A nanobody against a Bdellovibrio DUF2442 protein

The target was a DUF2442 domain-containing protein from Bdellovibrio sp., possibly just one domain of it.

Target sequence: MSPRAKKVKAVAGYKIEVEFTNGEVKVFDVSQLLDLPVYQPLKNRSYFEKVYIDGGIVQWPNEVDISPDTLYLDSQEVA

Starting nanobody: QVQLVESGGGSVQAGGSLRLSCAASGSSISSYVMAWFRQAPGKGREGVAVIYRDTYYGDAVKGRFTISQDNAKNTLYLQMNSLKPEDTAMYYCAAMGPYLSPRQYFRAEFYLYWGQGTQVTVSS

Backbone model:
């Protein structure tokens, strides 16, 4: 089971910086998902910036979220 | 892209059993959240069962239906036991990428790939 998200913030280029419960800080590139219909509303920058965590799950208003496994495994470490 | 084709529907008496199959091509079903939905006349599509690593069931079918998959045959199954007239519907196989959390698995609007459906009719 992948570590859960503890803190999240939107950064430039449709990326989110995520601190996980194991102490790692990684960057996930949401732009790779924006062609999927469910994620297209995130193209609006103001909406994208409303990202938050509830129950260890990164999500946006209107219940759009990212699987914890996808988030952790597909994020890149901050150098 | 995955193409999905259902089979195994038919007519059965209440209390009977059916097994639905969904043959997939173009991609491995192990890469997708795979689901069965159903639609009765005049109603919306209702989530029946979902499989991705774990299994998930709608309340109306828990204990009676079993979802499974055979990755070697690239085929999804729905074993339906103790059928009731209320189970009468068109049954659809569906798939989406595993990007959303499991709490979204029963939302039909998030599934990208759909079969044509197979009719199940349960008579009293």
């Amino acid at each position: 089971m992948s570590p859960r998200a503890k803190k999240v913030k939107a950064v430039a280029g449709y990326k989110i910086e995520v601190e996980f419960t194991n102490g790692e800080v990684k960057v996930f590139d949401v732009s790779q998902l924006l062609d999927l219909p469910v994620y297209q509303p995130l193209k609006n920058r103001s909406y994208f910036e409303k990202v938050y965590i509830d129950g260890g799950i990164v999500q946006w208003p209107n219940e759009v979220d990212i699987s914890p496994d996808t988030l952790y495994l597909d994020s890149q470490e901050v150098a | 892209q995955v193409q999905l084709v259902e089979s195994g529907g038919g007519s059965v008496q209440a209390g009977g059993s059916l097994r639905l199959s969904c043959a997939a091509s173009g991609s491995s079903i192990s890469s997708y959240v795979m689901a069965w939905f159903r639609q009765a006349p005049g109603k919306g599509r209702e989530g029946v069962a979902v499989i991705y690593r774990d299994t998930y069931y709608g309340d109306a079918v828990k204990g009676r239906f079993t979802i499974s998959q055979d990755n070697a045959k690239n085929t999804l199954y729905l074993q339906m036991n103790s059928l009731k007239p209320e189970d009468t519907a068109m049954y659809y196989c569906a798939a989406m990428g595993p990007y959303l959390s499991p709490r979204q698995y029963f939302r039909a609007e998030f599934y990208l790939y759909w079969g044509q459906g197979t009719q199940v009719t349960v008579s009293s």

The target's site combined a largely hydrophobic stretch, from Leu33 to Tyr39, with a more acidic region: Asp54, Ile57 and Gln59 on strands, a loop from Asn62 to Ser67, and helical Asp69 and Thr70. The nanobody met it mainly through its CDR3 loop.

All structures, and every rise or fall in rank, were computational estimates rather than measurements. Each variant was built on the best design so far, called the reference, and compared with it. Mutations were always in the nanobody and lay in CDR3 unless noted. Both chains were numbered sequentially, without an antibody numbering scheme.

1. Arg107→Trp replaced a side chain that formed a salt bridge with the target's Glu63. The variant ranked far lower. No reliable complex emerged, perhaps because a bulky, neutral ring could not stand in for the charge pair.

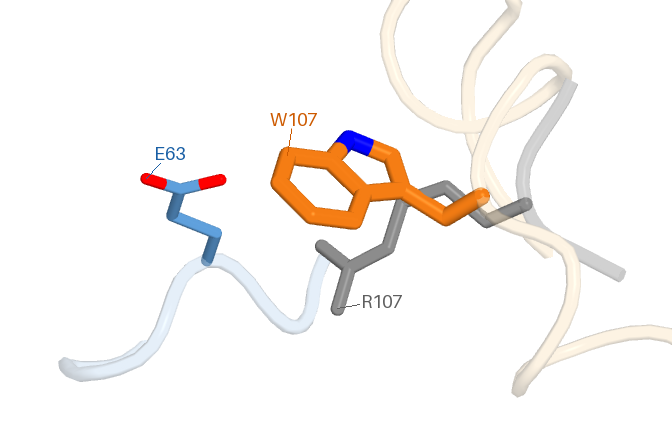
Arg107→Trp near Glu63, with the old side chain gray, the new one orange and target residues blue. Each close-up shows one of several predicted models, with close polar atoms joined by dashes; the text counts only contacts that most of the models share.

2. Tyr99→Trp came with Ser101→Arg. The tyrosine had rested against target Leu33, Leu36 and Tyr39, with backbone hydrogen bonds to Tyr39 and Ser67, while the serine had hydrogen-bonded to target Asp65. Together they ranked far lower, and the binding pose became uncertain. Either larger side chain may have crowded the interface.

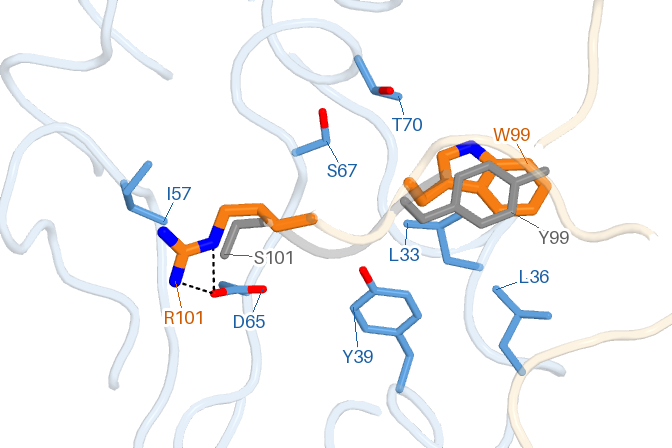
Tyr99→Trp and Ser101→Arg among target Leu33, Tyr39, Asp65 and Ser67.

3. This variant combined Ser31→Thr in CDR1, Tyr99→His and Phe110→Arg. Ser31 had no lasting contact, Tyr99 lay against the hydrophobic stretch, and Phe110 touched target Val38. It ranked higher and became the reference. His99 lost target Leu36 but kept the other contacts and added a hydrogen bond to Thr70. Arg110 only grazed the target, and Thr31 stayed clear. The nanobody's Arg103 shifted from target Gln59 and Asp65 to Asp54, and its Pro98 lost a backbone bond to Thr70. Histidine's compact, polar ring may have suited this spot, though no mutation could be credited alone.

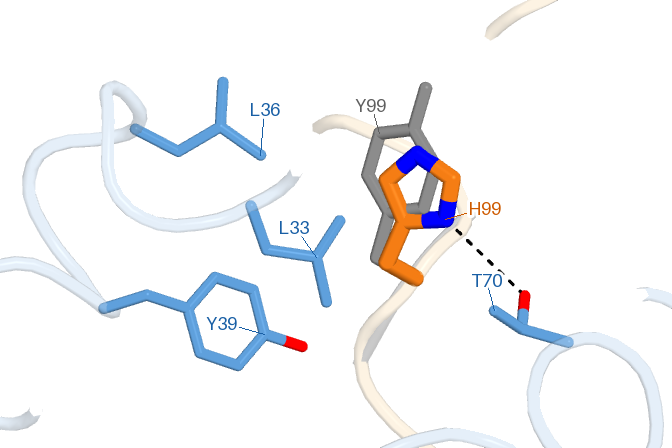
Tyr99→His beside target Leu33, Leu36, Tyr39 and Thr70.

4. Gln104→Gly removed a side chain that hydrogen-bonded to target Asp65 and the backbone of Glu63. The ranking fell sharply. Glycine made no lasting contact, and the nanobody's Glu109 came close to the like-charged target Glu63. The glutamine's amide had probably anchored CDR3 to this acidic loop.

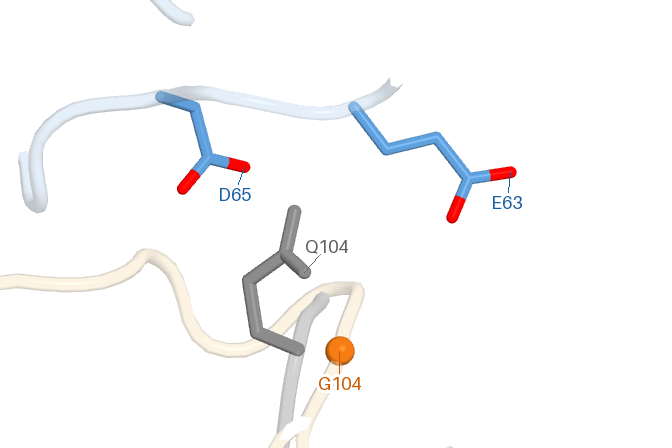
Gln104→Gly near target Glu63 and Asp65.

5. Arg103→Val was paired with Arg107→Lys. Arg103 had formed a salt bridge with target Asp54 and leaned on Ile57, and Arg107 had paired with Glu63. The result ranked lower. Lysine preserved its salt bridge, whereas valine merely brushed Ile57 and Asp65, making the lost Asp54 pairing the likelier cause.

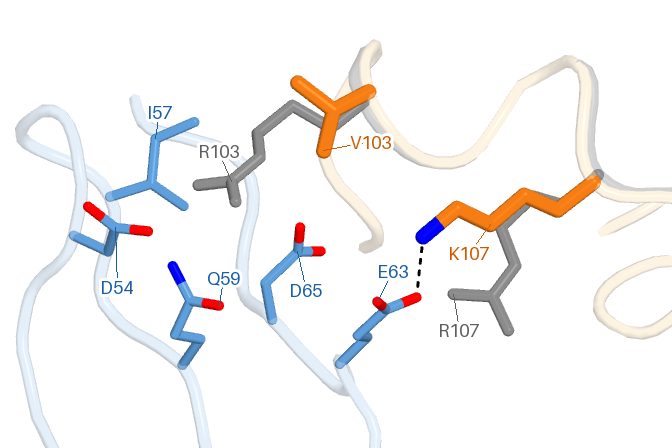
Arg103→Val and Arg107→Lys with target Asp54, Ile57 and Glu63.

6. Ser101→Glu changed a residue that touched target Ile57 and held Asp65 through both backbone and side chain. This variant ranked far lower, with no dependable pose. A longer, negative side chain beside an aspartate probably brought both crowding and repulsion.

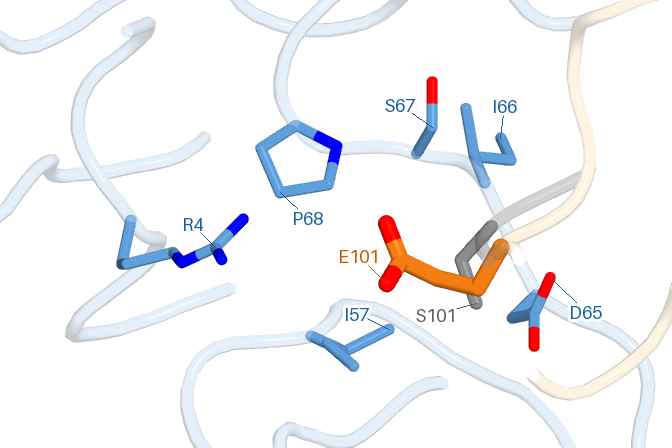
Ser101→Glu beside target Ile57, Asp65 and Ser67.

7. Pro102→Glu and Leu112→Gln altered positions that had no persistent target contact in the reference. The pair ranked higher and was carried forward. Gln112 lay against target Pro37, and the nanobody's Arg110 settled onto target Val64, while Glu102 remained free. The added packing may have helped, but the mutations were not tested separately.

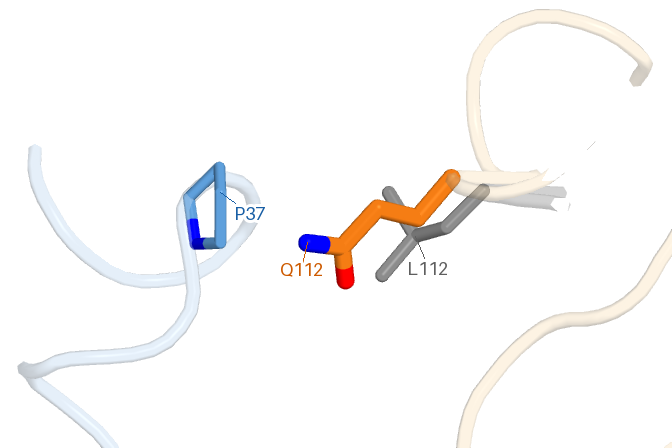
Leu112→Gln next to target Pro37.

8. Arg107→Gln exchanged the partner of target Glu63 for a neutral, polar residue. It ranked well below the reference. Glutamine found no stable contact, and the nanobody's Arg110 slid from target Val64 to Val38. Since tryptophan had also fared badly here, positive charge seemed to be what mattered.

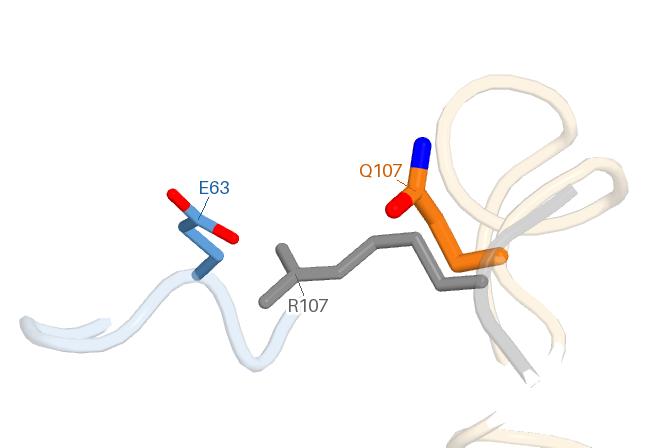
Arg107→Gln near target Glu63.

9. Leu100→Tyr and Ser101→Phe put aromatic rings where leucine had nestled against target Val38 and Tyr39 and serine had held Asp65. The rank dropped steeply, and the complex could not be placed with confidence. Phenylalanine lacked the serine's hydroxyl, and either ring may have been too large.

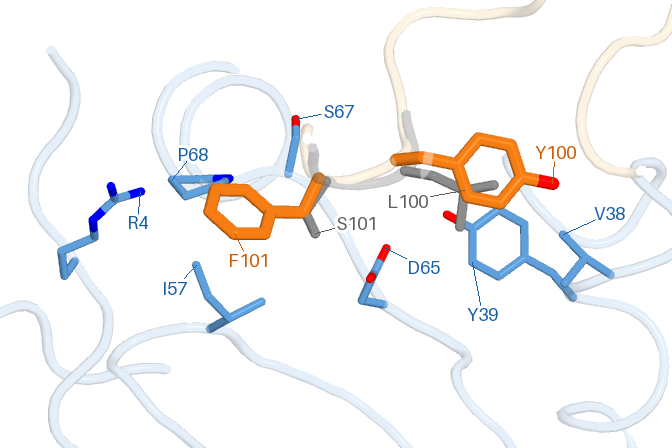
Leu100→Tyr and Ser101→Phe with target Val38, Tyr39, Ile57 and Asp65.

10. Met96→Lys accompanied two reversions, His99→Tyr and Arg110→Phe. Met96 had no regular contact, His99's contacts included the bond to target Thr70, and Arg110 touched Val64 and bonded to the backbone of Asn62. The combination ranked far lower. The aromatic residues reached target Leu36 and Val38 again, but the Thr70 and Asn62 bonds disappeared. Those bonds may have outweighed the extra packing, although Lys96, which stayed off the target, could have disturbed the loop.

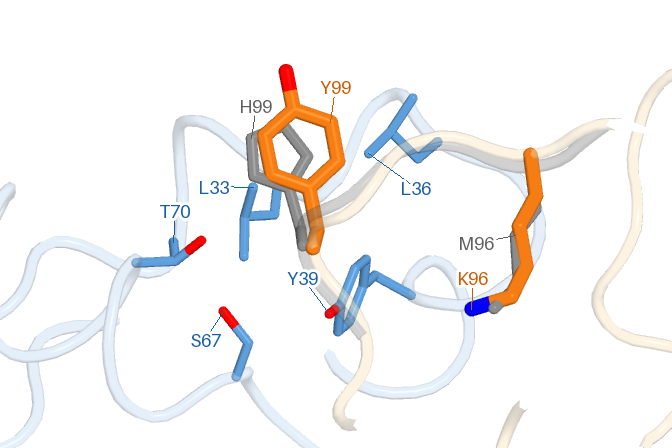
His99→Tyr and Met96→Lys with target Leu33, Leu36, Tyr39 and Thr70.

11. Pro98→Asn came with Gln104→Ser. The proline had only skimmed target Ser67 and Thr70, while the glutamine had bonded to Glu63 and Asp65. This design ranked lower. Asn98 gained a backbone bond to Ser67, but Ser104 scarcely reached Asp65, and the nanobody's Arg110 let go of target Asn62 and Val64. Serine was probably too short to replace glutamine.

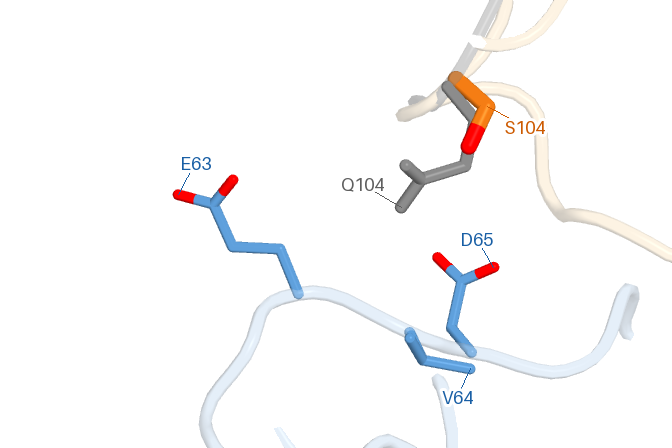
Gln104→Ser near target Glu63, Val64 and Asp65.

12. Pro98→Asp and Leu100→Trp changed the lightly engaged proline and the leucine lying against target Val38 and Tyr39. They ranked below the reference. Asp98 added little, and Trp100 traded Tyr39 for Val64. The nanobody's His99 reached target Leu36 but lost Leu33 and its backbone bond to Tyr39. The large ring may have displaced the loop, a cost that a new salt bridge from nanobody Glu102 to target Arg4 did not repay.

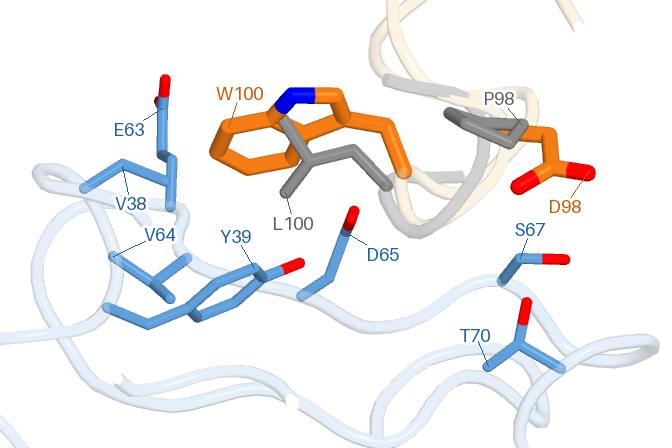
Leu100→Trp and Pro98→Asp with target Val38, Tyr39, Val64 and Ser67.

13. Arg103→Tyr and Gln104→Lys replaced the partner of target Asp54 and the amide that bonded to Glu63 and Asp65. The variant ranked much lower. Tyrosine retained only Ile57, and lysine formed a salt bridge with Asp65 but lacked glutamine's hydrogen bonds. The new charge pair apparently could not cover those losses.

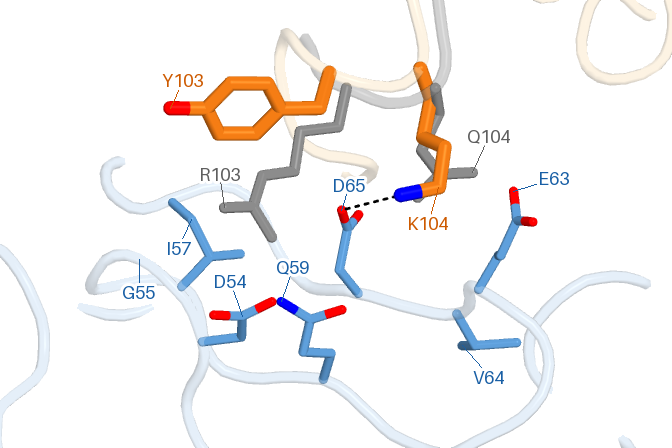
Arg103→Tyr and Gln104→Lys with target Asp54, Ile57, Glu63 and Asp65.

14. Gln104→Arg, on its own, put a positive charge in place of that same amide facing target Glu63 and Asp65. It ranked lower. Yet arginine kept the Glu63 backbone bond, formed a salt bridge with Asp65 and reached Gln59, so its own contacts did not explain the result. The cost may have arisen nearby, where nanobody Glu109 approached target Glu63 and nanobody Arg110 left Val64.

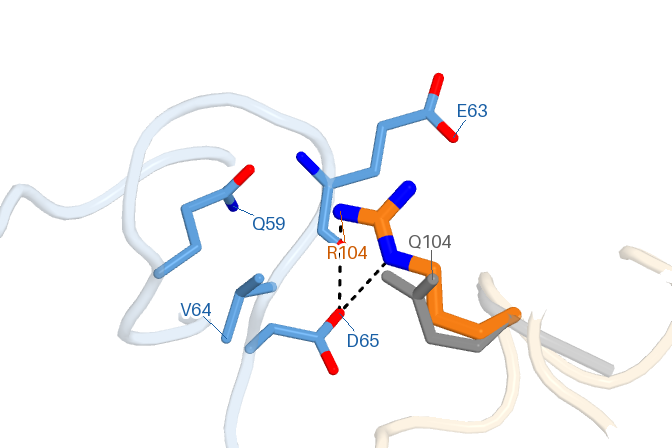
Gln104→Arg among target Gln59, Glu63, Val64 and Asp65.

15. Arg53→His in CDR2 and Arg103→Gly changed the salt-bridge partners of target Asp69 and Asp54, respectively. A lower rank followed. Neither replacement held on to the target, which suggested that at least one of these charge pairs was useful.

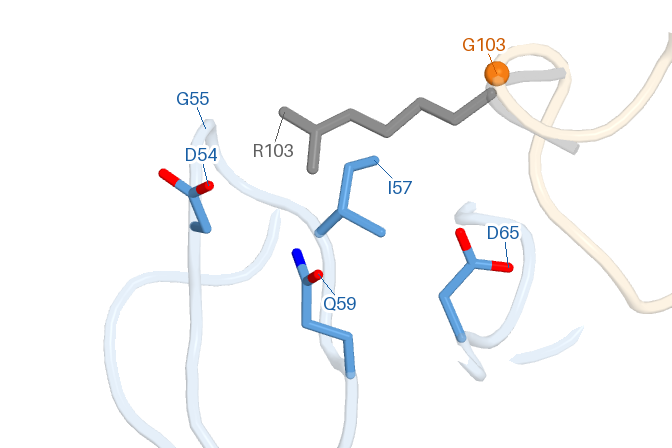
Arg103→Gly near target Asp54, Ile57 and Gln59.

16. Gln104→Arg returned, now with Arg110→Gly. The original residues had engaged target Glu63 and Asp65, and Asn62 and Val64, respectively. This pair ranked lower. Arg104 formed its salt bridge with Glu63 and left Asp65, Gly110 had no lasting contact, and nanobody Glu109 again neared target Glu63. Removing the other arginine had not rescued Arg104, perhaps because less of the target loop was now held.

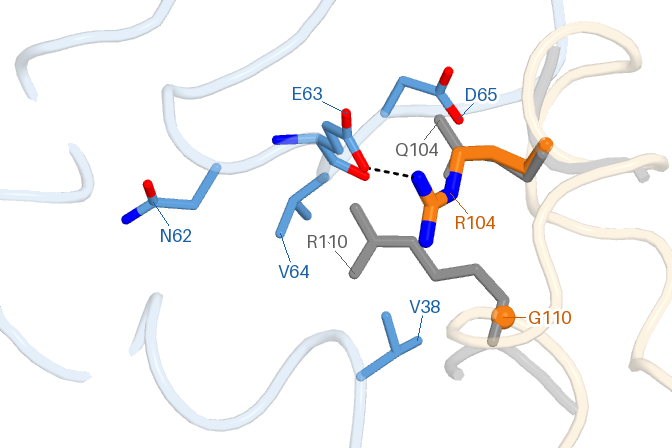
Gln104→Arg and Arg110→Gly along target Asn62, Glu63, Val64 and Asp65.

17. Ser101→Asp, Arg103→His and Arg107→Pro altered the partners of target Asp65, Asp54 and Glu63, in that order. The variant ranked far lower and had no trustworthy pose. Stripping positive charge and adding an acid probably made CDR3 a poor match for this acidic surface.

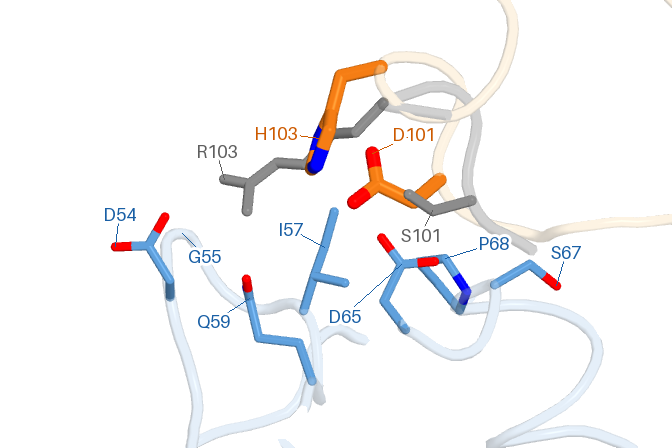
Ser101→Asp and Arg103→His, overlaid on the reference pose, with target Asp54, Ile57 and Asp65.

18. Gly97→Pro replaced a flexible residue that had no consistent contact with the target. It ranked higher and became the reference. The proline ring settled against target Leu36, the nanobody's His99 reached that leucine too, and its Ser101 touched target Ser67. Proline likely added hydrophobic contact and may also have stiffened the loop in a suitable shape.

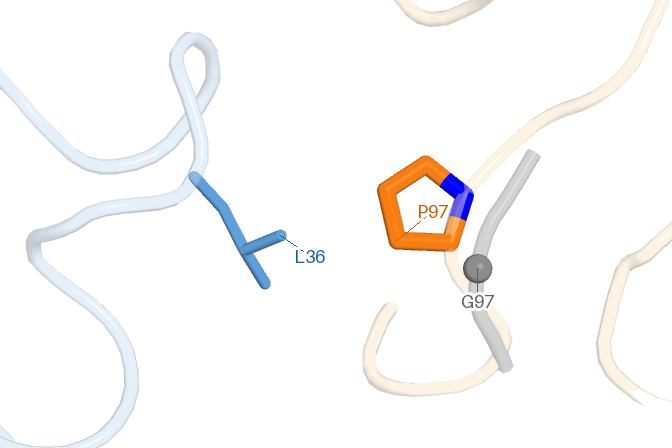
Gly97→Pro beside target Leu36.

19. Pro98→Val, Leu100→Tyr and Gln112→Asn came together. The proline had grazed target Ser67 and Thr70, the leucine had met Val38 and Tyr39, and the glutamine had touched Pro37. The rank was far lower, and no convincing pose was found. As in the other variants with a ring at position 100, bulk was a plausible cause, though it was never isolated.

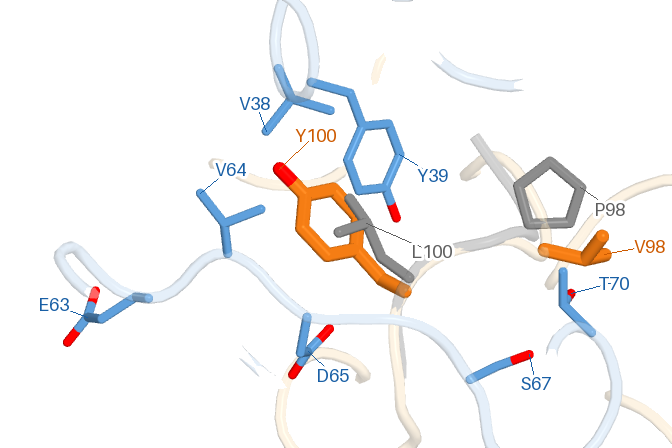
Leu100→Tyr and Pro98→Val with target Val38, Tyr39, Ser67 and Thr70.

The best design overall was variant 18, which ranked far higher than the start and had a confidently predicted interface. It carried Ser31→Thr, Gly97→Pro, Tyr99→His, Pro102→Glu, Phe110→Arg and Leu112→Gln.

Final nanobody: QVQLVESGGGSVQAGGSLRLSCAASGSSISTYVMAWFRQAPGKGREGVAVIYRDTYYGDAVKGRFTISQDNAKNTLYLQMNSLKPEDTAMYYCAAMPPHLSERQYFRAERYQYWGQGTQVTVSS

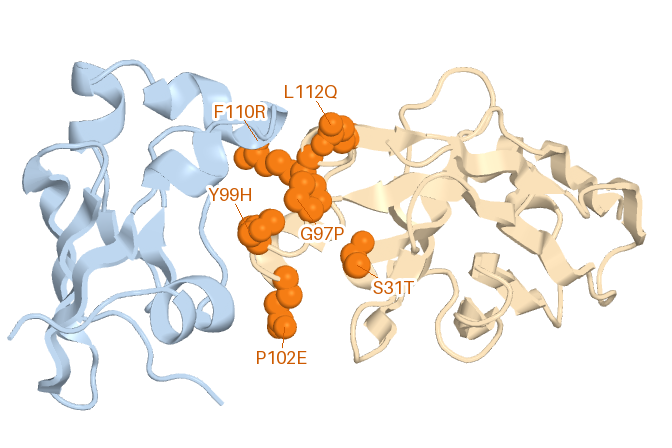
The final complex, with the target pale blue, the nanobody pale orange and side chains that differ from the start as orange spheres.

Against the target's hydrophobic stretch, the predictions favored modestly sized nanobody side chains: Pro97 on Leu36, His99 between Leu33, Tyr39 and Thr70, and Leu100 on Val38 and Tyr39, with Gln112 alongside Pro37. At target Asp65, they favored neutral hydrogen-bond donors, a small serine at position 101 and a glutamine at 104. Around these they favored positive charge, with nanobody Arg107 facing target Glu63, Arg103 facing Asp54 and, less certainly, Arg53 facing Asp69, while Arg110 lay along Asn62 and Val64.

The changes to avoid, on these predictions, were acidic or bulky residues at position 101, a neutral residue at 107, and a shorter or positively charged one at 104. Aromatic rings at 100 and loss of the arginine at 103 also looked unfavorable, although both were seen only alongside other mutations.